The target is a PIN domain-containing protein from Archaea.

Target sequence: MRAVLDTNVFISGIFWKGQASKVISHWKEGKFTLVVSLEIVSEIITVLKDFKIQLPGDMIKEWSDLIVRNSLVVETSEKLNVVRDDQKDNMFIEAAVAGNADYIVSQDNNLLKLKEYRRIKIVSPEDFIGLFE

Starting nanobody (VHH) binder, numbered sequentially along the chain: QVQLVESGGGLVQAGGSLRLSCAASGSTSSIGFMGWYRQAPGKQRELVAAITLVDSTYYGDFVKGRFTISRGNAKNTVYLQMNSLSVEDTAVYYCAAISMSPRGKFYAYWGQGTQVTVSS

Predicted structure:
Amino acid sequence: MRAVLDTNVFISGIFWKGQASKVISHWKEGKFTLVVSLEIVSEIITVLKDFKIQLPGDMIKEWSDLIVRNSLVVETSEKLNVVRDDQKDNMFIEAAVAGNADYIVSQDNNLLKLKEYRRIKIVSPEDFIGLFE
Amino acid sequence: QVQLVESGGGLVQAGGSLRLSCAASGSTSSIGFMGWYRQAPGKQRELVAAITLVDSTYYGDFVKGRFTISRGNAKNTVYLQMNSLSVEDTAVYYCAAISMSPRGKFYAYWGQGTQVTVSS
Repeated sequence: MRAVLDTNVFISGIFWKGQASKVISHWKEGKFTLVVSLEIVSEIITVLKDFKIQLPGDMIKEWSDLIVRNSLVVETSEKLNVVRDDQKDNMFIEAAVAGNADYIVSQDNNLLKLKEYRRIKIVSPEDFIGLFE
Repeated sequence: QVQLVESGGGLVQAGGSLRLSCAASGSTSSIGFMGWYRQAPGKQRELVAAITLVDSTYYGDFVKGRFTISRGNAKNTVYLQMNSLSVEDTAVYYCAAISMSPRGKFYAYWGQGTQVTVSS
């Protein structure tokens, strides 16, 4: 099973207890393959560095190393305009297409309201965790 | 909005201990990260210790096991236990927090700071 996580699911899973942290735990346990692009990795790192509070450098390195070593990294060539209200969200769909992902896991209503794109299911963290129960 | 109030600073002799407290108020359910930073005169602000809601902890290299960050029972308070203090630990200590808005944006909040002075 292959899944793309939106940036906020990833960041929420690092800092907050809840369904997003359960998704991160399942990934770390090898229960699914995380699909990322360089654009997605770059956004995660940018958000972690742009908090206006200097996060621990070893924390940022720990997470960036973990992502790169334990994900399916894809190159995206097809530009999509599926999400018109927030065009940054298209990079998650682009990565999911390039990586043949089964799921996009998101907390963003702009992605969630699509429900599906090219057989890729767009689900909440709660619904995604339900697949493993 | 989040407000942070530090307490517990003061004058202490070298080798002594202090416990700093940071109480968060306002939209505290949105906080996922809290930490302590310090700034000595003429120096840049630096990380002392940080804790997440999943209880991961992080420390600056200079801490070397002398300080411990912890979270209070109410989850809106963090503590910094500082042991084996030296003159180099003299600084203003700031509490900081990261919150996430309903739109998924991340915001940083700072307290006003509490002075810690270590005398030889």

Every structure and outcome here reflects how a predictive model sees the interface, and none comes from a laboratory measurement.

Round 1 makes G32E and L53I in the starting nanobody, our first parent. G32 in CDR1 grazes target F15 and W16, while L53 in CDR2 rests on W16 and shares a backbone hydrogen bond with F15. The pair is expected to reduce affinity sharply, and no reliable binding pose emerges. A charged side chain may fit poorly beside those aromatic rings, though the branching of isoleucine could also disturb the backbone pairing.

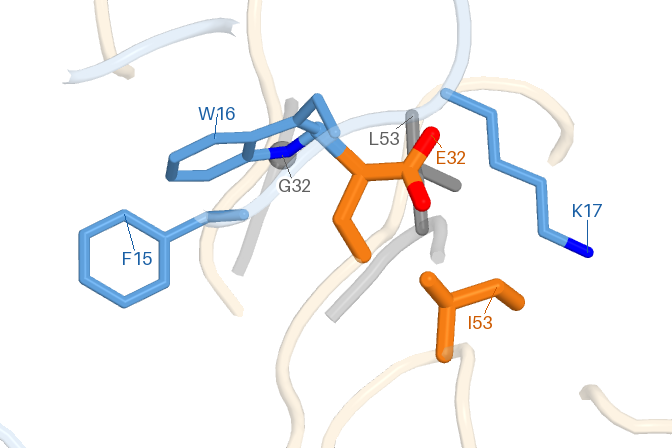
L53I and G32E near target F15, W16 and K17, with old side chains gray, new ones orange and target residues blue. Throughout, dashed lines are the polar contacts of just the one model drawn; the text goes by what most predictions agree on, which may be fewer bonds.

Round 2 combines Y58I with G104K. Y58 in CDR2 lies against target P56 and M59, and G104 in CDR3 just reaches target N8. A large reduction in affinity is expected. The nanobody cannot be placed with confidence, so losing the broad ring and crowding the loop with lysine both remain plausible causes.

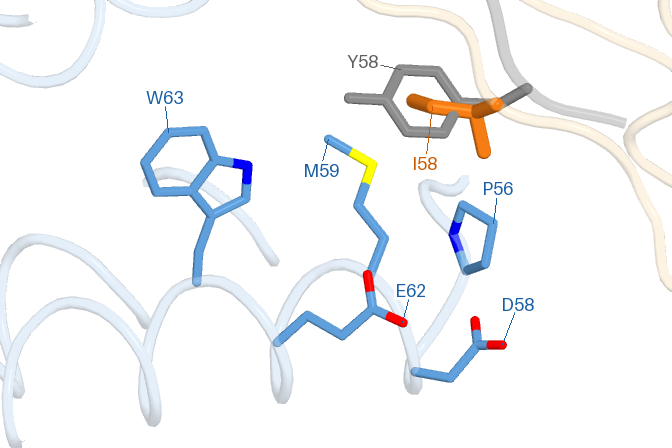
Y58I beside target P56, M59 and their neighbours.

Round 3 changes CDR3 through I98F and Y109I. Binder I98 contacts target F51 and I53, while Y109 only brushes the latter. These changes are expected to reduce affinity greatly, and the pose is again uncertain. Phenylalanine keeps position 98 hydrophobic, but its rigid ring may need more room than this target loop allows.

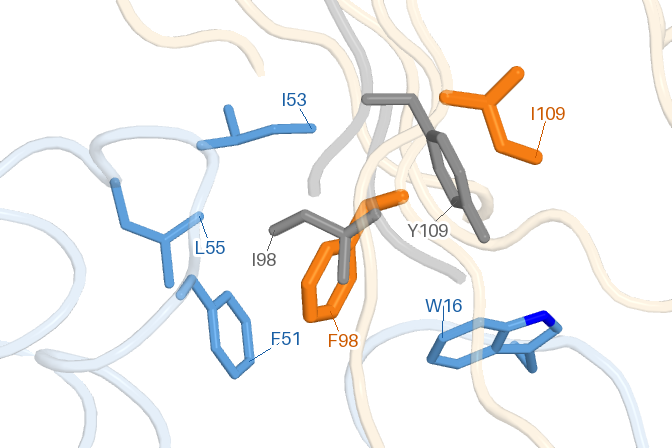
I98F and Y109I with target W16, F51, I53 and L55.

Round 4 tries F106I and A108L, also in CDR3. F106 sits among target I11, W16, V47 and F51, and A108 meets target K52 and I53. The variant is expected to reduce affinity, with no dependable pose to inspect. Isoleucine probably spans less of the hydrophobic patch than a phenyl ring does, and leucine may crowd a spot that suits alanine.

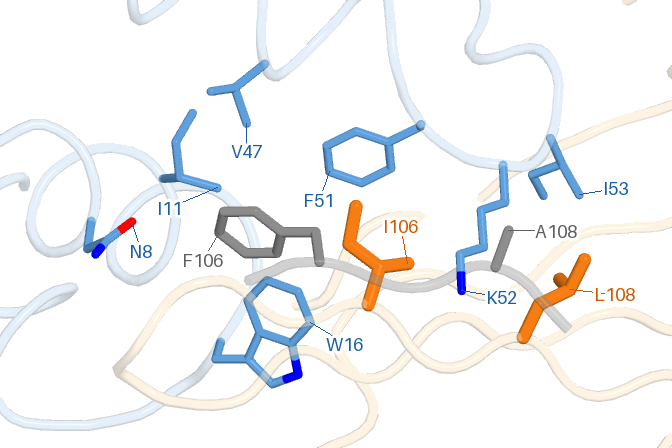
F106I and A108L among target I11, W16, V47, F51, K52 and I53.

Round 5 pairs Y58Q, at the ring covering target P56 and M59, with I98Y, at the side chain touching target F51 and I53. Predicted affinity is strongly reduced, and the model settles on no clear arrangement. As in rounds 2 and 3, the cost may come from removing a ring at binder position 58, adding one at 98, or both.

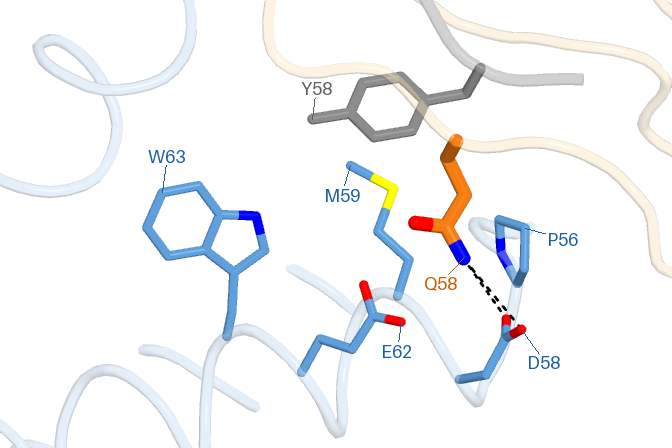
Y58Q near target P56, D58, M59, E62 and W63.

Round 6 makes F33L and I98V. F33 in CDR1 lies against target F15, L55 and P56, and I98 against target F51 and I53. Affinity is expected to stay about the same, so the starting design remains the parent. V98 keeps its partners, while L33 holds on to F15 and trades L55 and P56 for F51 and I53. Smaller hydrophobic residues seem tolerable here, perhaps because one nonpolar contact substitutes for another.

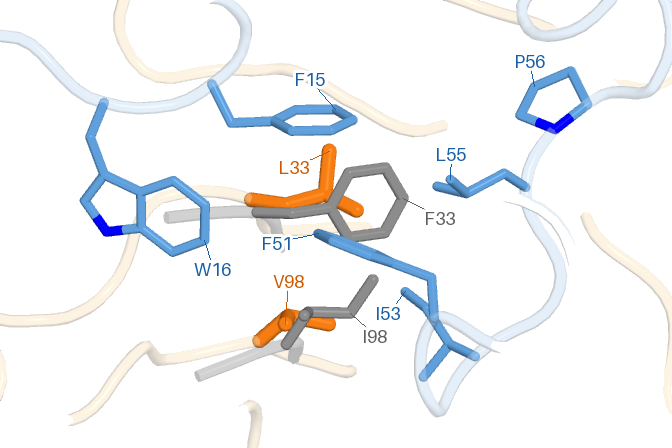
F33L and I98V with target F15, F51, I53, L55 and P56.

Round 7 brings F33Y and A96S, altering the ring on target F15, L55 and P56 and the CDR3 alanine on target I53. Together they are expected to enhance affinity, and this variant becomes the parent. Both residues keep those contacts, and framework W110 gains a hydrogen bond to the backbone of target K52. Each change adds only a hydroxyl, so a subtle shift in seating may explain the gain, but neither can be credited alone.

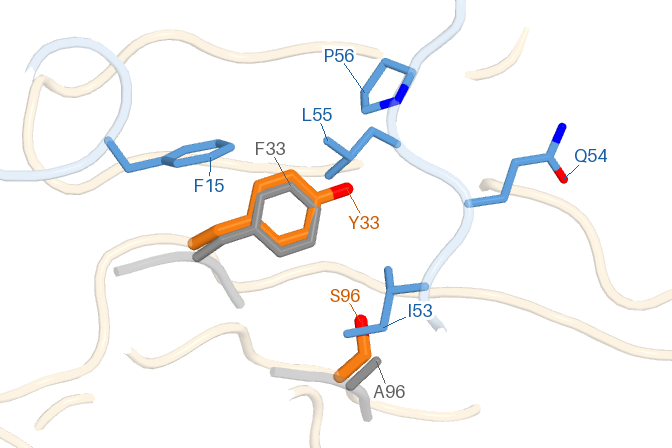
F33Y and A96S beside target F15, I53, Q54, L55 and P56.

Round 8 introduces S30G and F106L. S30 in CDR1 hydrogen-bonds through its backbone to target W16, and F106 nestles against target I11, W16, V47 and F51. The expected effect is reduced affinity. G30 preserves the backbone bond, but L106 retains only F51, and binder W110 loses its bond to target K52. Taken with round 4, this suggests that the patch prefers a broad aromatic face to a branched aliphatic group.

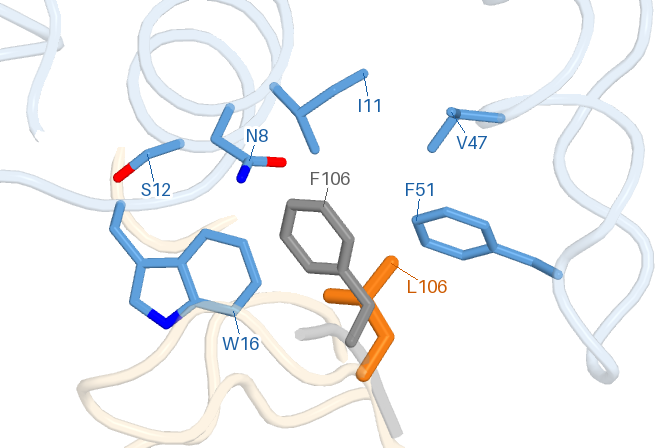
F106L surrounded by target N8, I11, S12, W16, V47 and F51.

Round 9 makes L53E and S96A. Binder L53 leans on target W16 and pairs with the backbone of F15, while S96 touches target I53. This combination is expected to enhance affinity greatly and is carried forward as the parent. E53 keeps the leucine's interactions, extends along target K17 and hydrogen-bonds to its backbone. A96 still meets target I53, although binder I31 loses its backbone bond to W16. Glutamate plausibly suits this spot because its carbon stem can pack while its tip accepts hydrogen bonds near a lysine. Its share is not isolated, but serine at 96 is evidently dispensable.

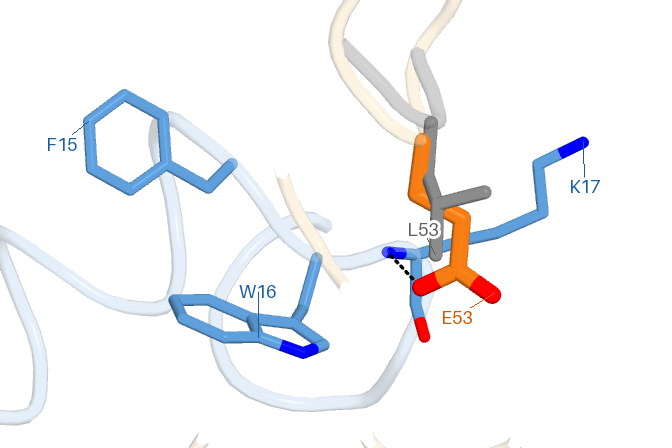
L53E alongside target F15, W16 and K17.

Round 10 tests Y33V and Y58R. In this parent Y33 touches target F15, L55, P56 and M59, and Y58 shares P56 and M59. Affinity is expected to be much reduced. V33 reaches only F15, while R58 stays on M59 and forms salt bridges with target D58 and E62. Binder I98 regains target I53, but binder D61 approaches the like-charged target D58, and G104 loses a backbone bond to target N8. The new charge pairs apparently cannot repay the lost aromatic packing and these other shifts.

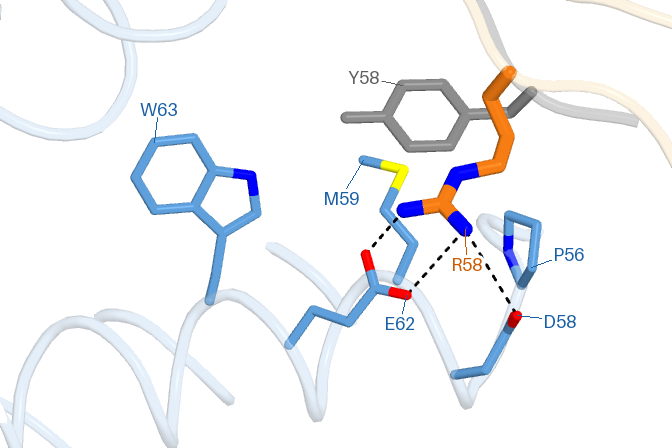
Y58R with target P56, D58, M59, E62 and W63.

Round 11 places G32P and Y33R side by side, where the glycine skims target F15 and W16 and the tyrosine covers F15, L55, P56 and M59. The changes are expected to reduce affinity severely, leaving no trustworthy pose. Proline may force an unsuitable backbone shape, and arginine would bring a charge onto a largely nonpolar surface.

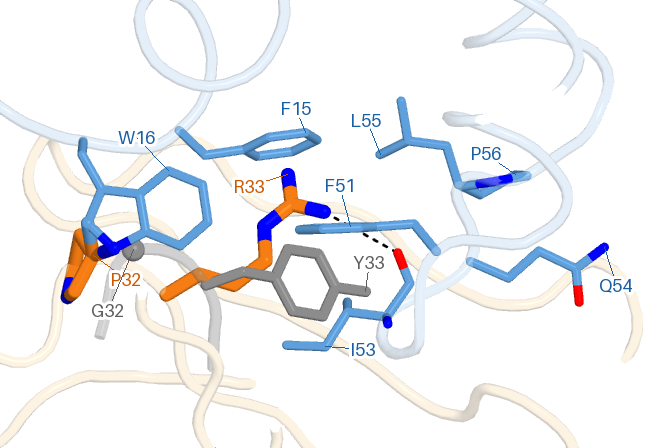
Y33R and G32P near target F15, W16, L55 and P56.

Round 12 makes I98W and A108M. I98 now contacts target F51, and A108 sits against target K52 and I53. The prediction is a steep reduction in affinity. W98 spreads across target I11, F15, W16, I53 and L55, but M108 loses K52, and binder Y37 and A96 both come off I53. The bond from G104 to target N8 also goes, and binder D61 nears target D58. The added bulk seems to make its own contacts by displacing those around it.

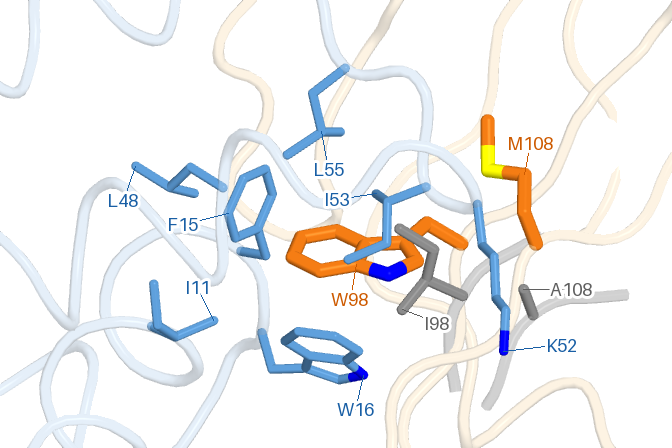
I98W and A108M among target I11, F15, W16, K52, I53 and L55.

Round 13 combines T28D in CDR1 with S99A in CDR3. T28 has no persistent contact with the target, and S99 lightly touches target W16. The pair is expected to enhance affinity and gives the next parent. D28 and A99 engage the target no more than their predecessors do. Elsewhere, binder S30 adds a hydrogen bond to W16 and M100 leaves target S12. The changed residues' contacts do not explain the gain, which may be an indirect effect on loop shape.

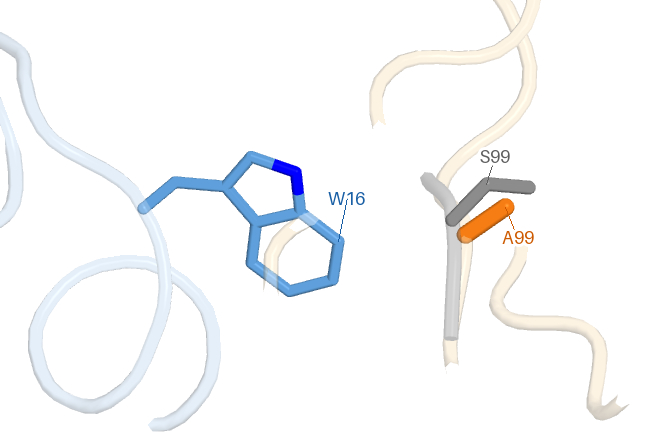
S99A next to target W16.

Round 14 tries G32M and Y33L. G32 lies at the edge of target F15 and W16, and Y33 rests on F15, L55 and P56. Expected affinity is heavily reduced, and the binding geometry is unresolved. Since leucine at 33 is tolerated in round 6, suspicion falls on the methionine, although the surrounding sequence differs between the two variants.

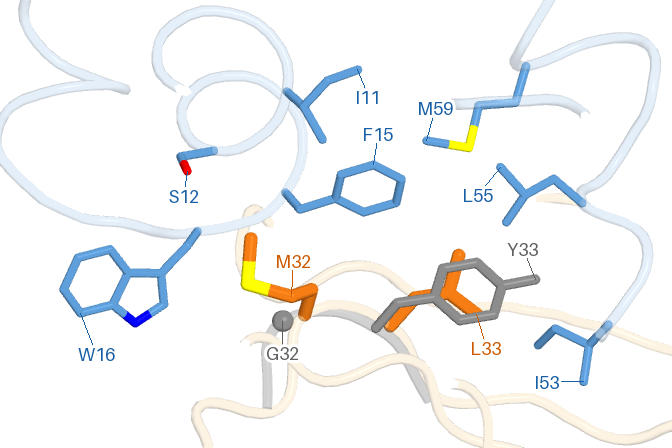
Y33L and G32M with target F15, W16, L55 and nearby residues.

Round 15 makes Y33F and V54W. Y33 covers target F15, L55 and P56, while V54 in CDR2 touches target K17. This variant is expected to reduce affinity by a wide margin. F33 keeps the same partners, and W54 contacts target K17 and S21 and hydrogen-bonds to the backbone of G13. These contacts offer no obvious reason for the loss. The bulky indole may be awkward to accommodate, or the tyrosine hydroxyl may matter.

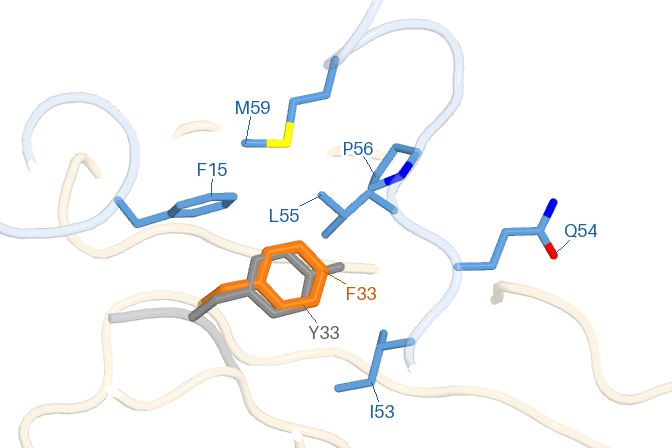
Y33F beside target F15, L55, P56 and M59.

Round 16 pairs Y33H with A99G, changing the ring on target F15, L55 and P56 and the methyl group that brushes W16. A major reduction in affinity is expected. H33 holds only F15, binder F106 loses target N8, and W110 gives up its bond to target K52, though I98 picks up target I53. Histidine may be too small and polar for the patch, and glycine may loosen CDR3.

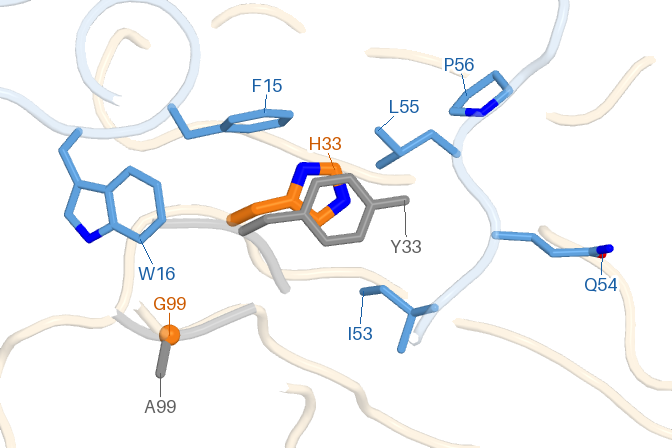
Y33H and A99G near target F15, W16, L55 and P56.

Round 17 introduces G32W and A96D. G32 has only glancing contact with target F15 and W16, and A96 sits on target I53. The changes are expected to reduce affinity drastically, and no convincing pose appears. Tryptophan may not fit where glycine does, and aspartate would press a charge against a hydrophobic side chain.

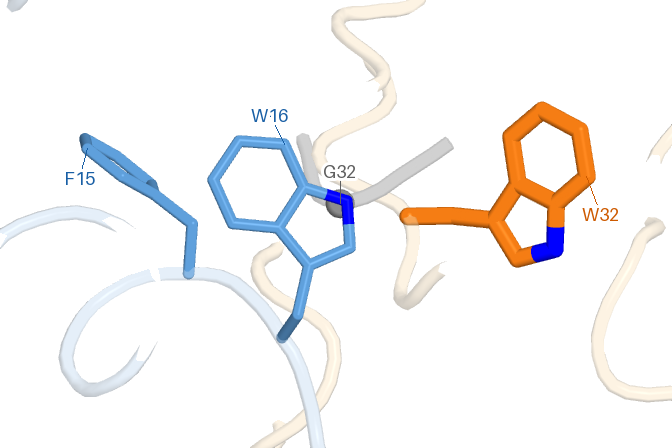
G32W beside target F15 and W16.

The best design overall is the parent from round 13, which carries T28D, F33Y, L53E and S99A. Its interface is confidently modelled, and these changes together are expected to enhance affinity greatly over the start.

Final sequence: QVQLVESGGGLVQAGGSLRLSCAASGSDSSIGYMGWYRQAPGKQRELVAAITEVDSTYYGDFVKGRFTISRGNAKNTVYLQMNSLSVEDTAVYYCAAIAMSPRGKFYAYWGQGTQVTVSS

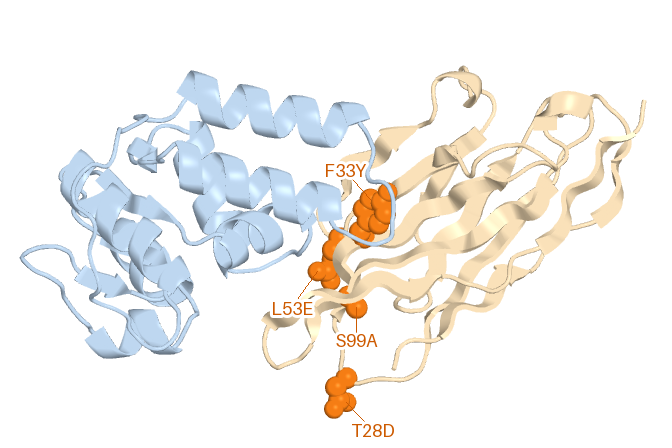
The whole final complex, with the target pale blue, the binder pale orange and the side chains that differ from the start as orange spheres.

For this target, the predictions favor closely fitted hydrophobic packing supported by hydrogen bonds to exposed loop backbone. Aromatic binder residues cover the broad patches: Y33 on target F15, L55 and P56, Y58 on P56 and M59, and F106 on I11, W16 and F51. Along the target loop from F51 to L55, the preference is for a medium aliphatic residue at binder position 98 and small ones at 96 and 108. That appears to leave room for framework Y37 and W110 to meet target I53 and bond to the backbone on either side. At target W16 and K17, the favored design uses binder S30 and E53 for hydrogen bonding, with V54 and M100 adding nonpolar contact.

The predictions also favor keeping glycine at binder position 32, since every variant that replaces it fares far worse. They disfavor variants with aromatic bulk at 54 or 98, longer side chains at 108, charge at 33 or 96, or no ring at 58 or 106. Because the changes come in pairs, these preferences are inferences, firmest where several rounds agree. Extra contacts, even salt bridges, bring no predicted benefit here when the existing packing is lost in exchange.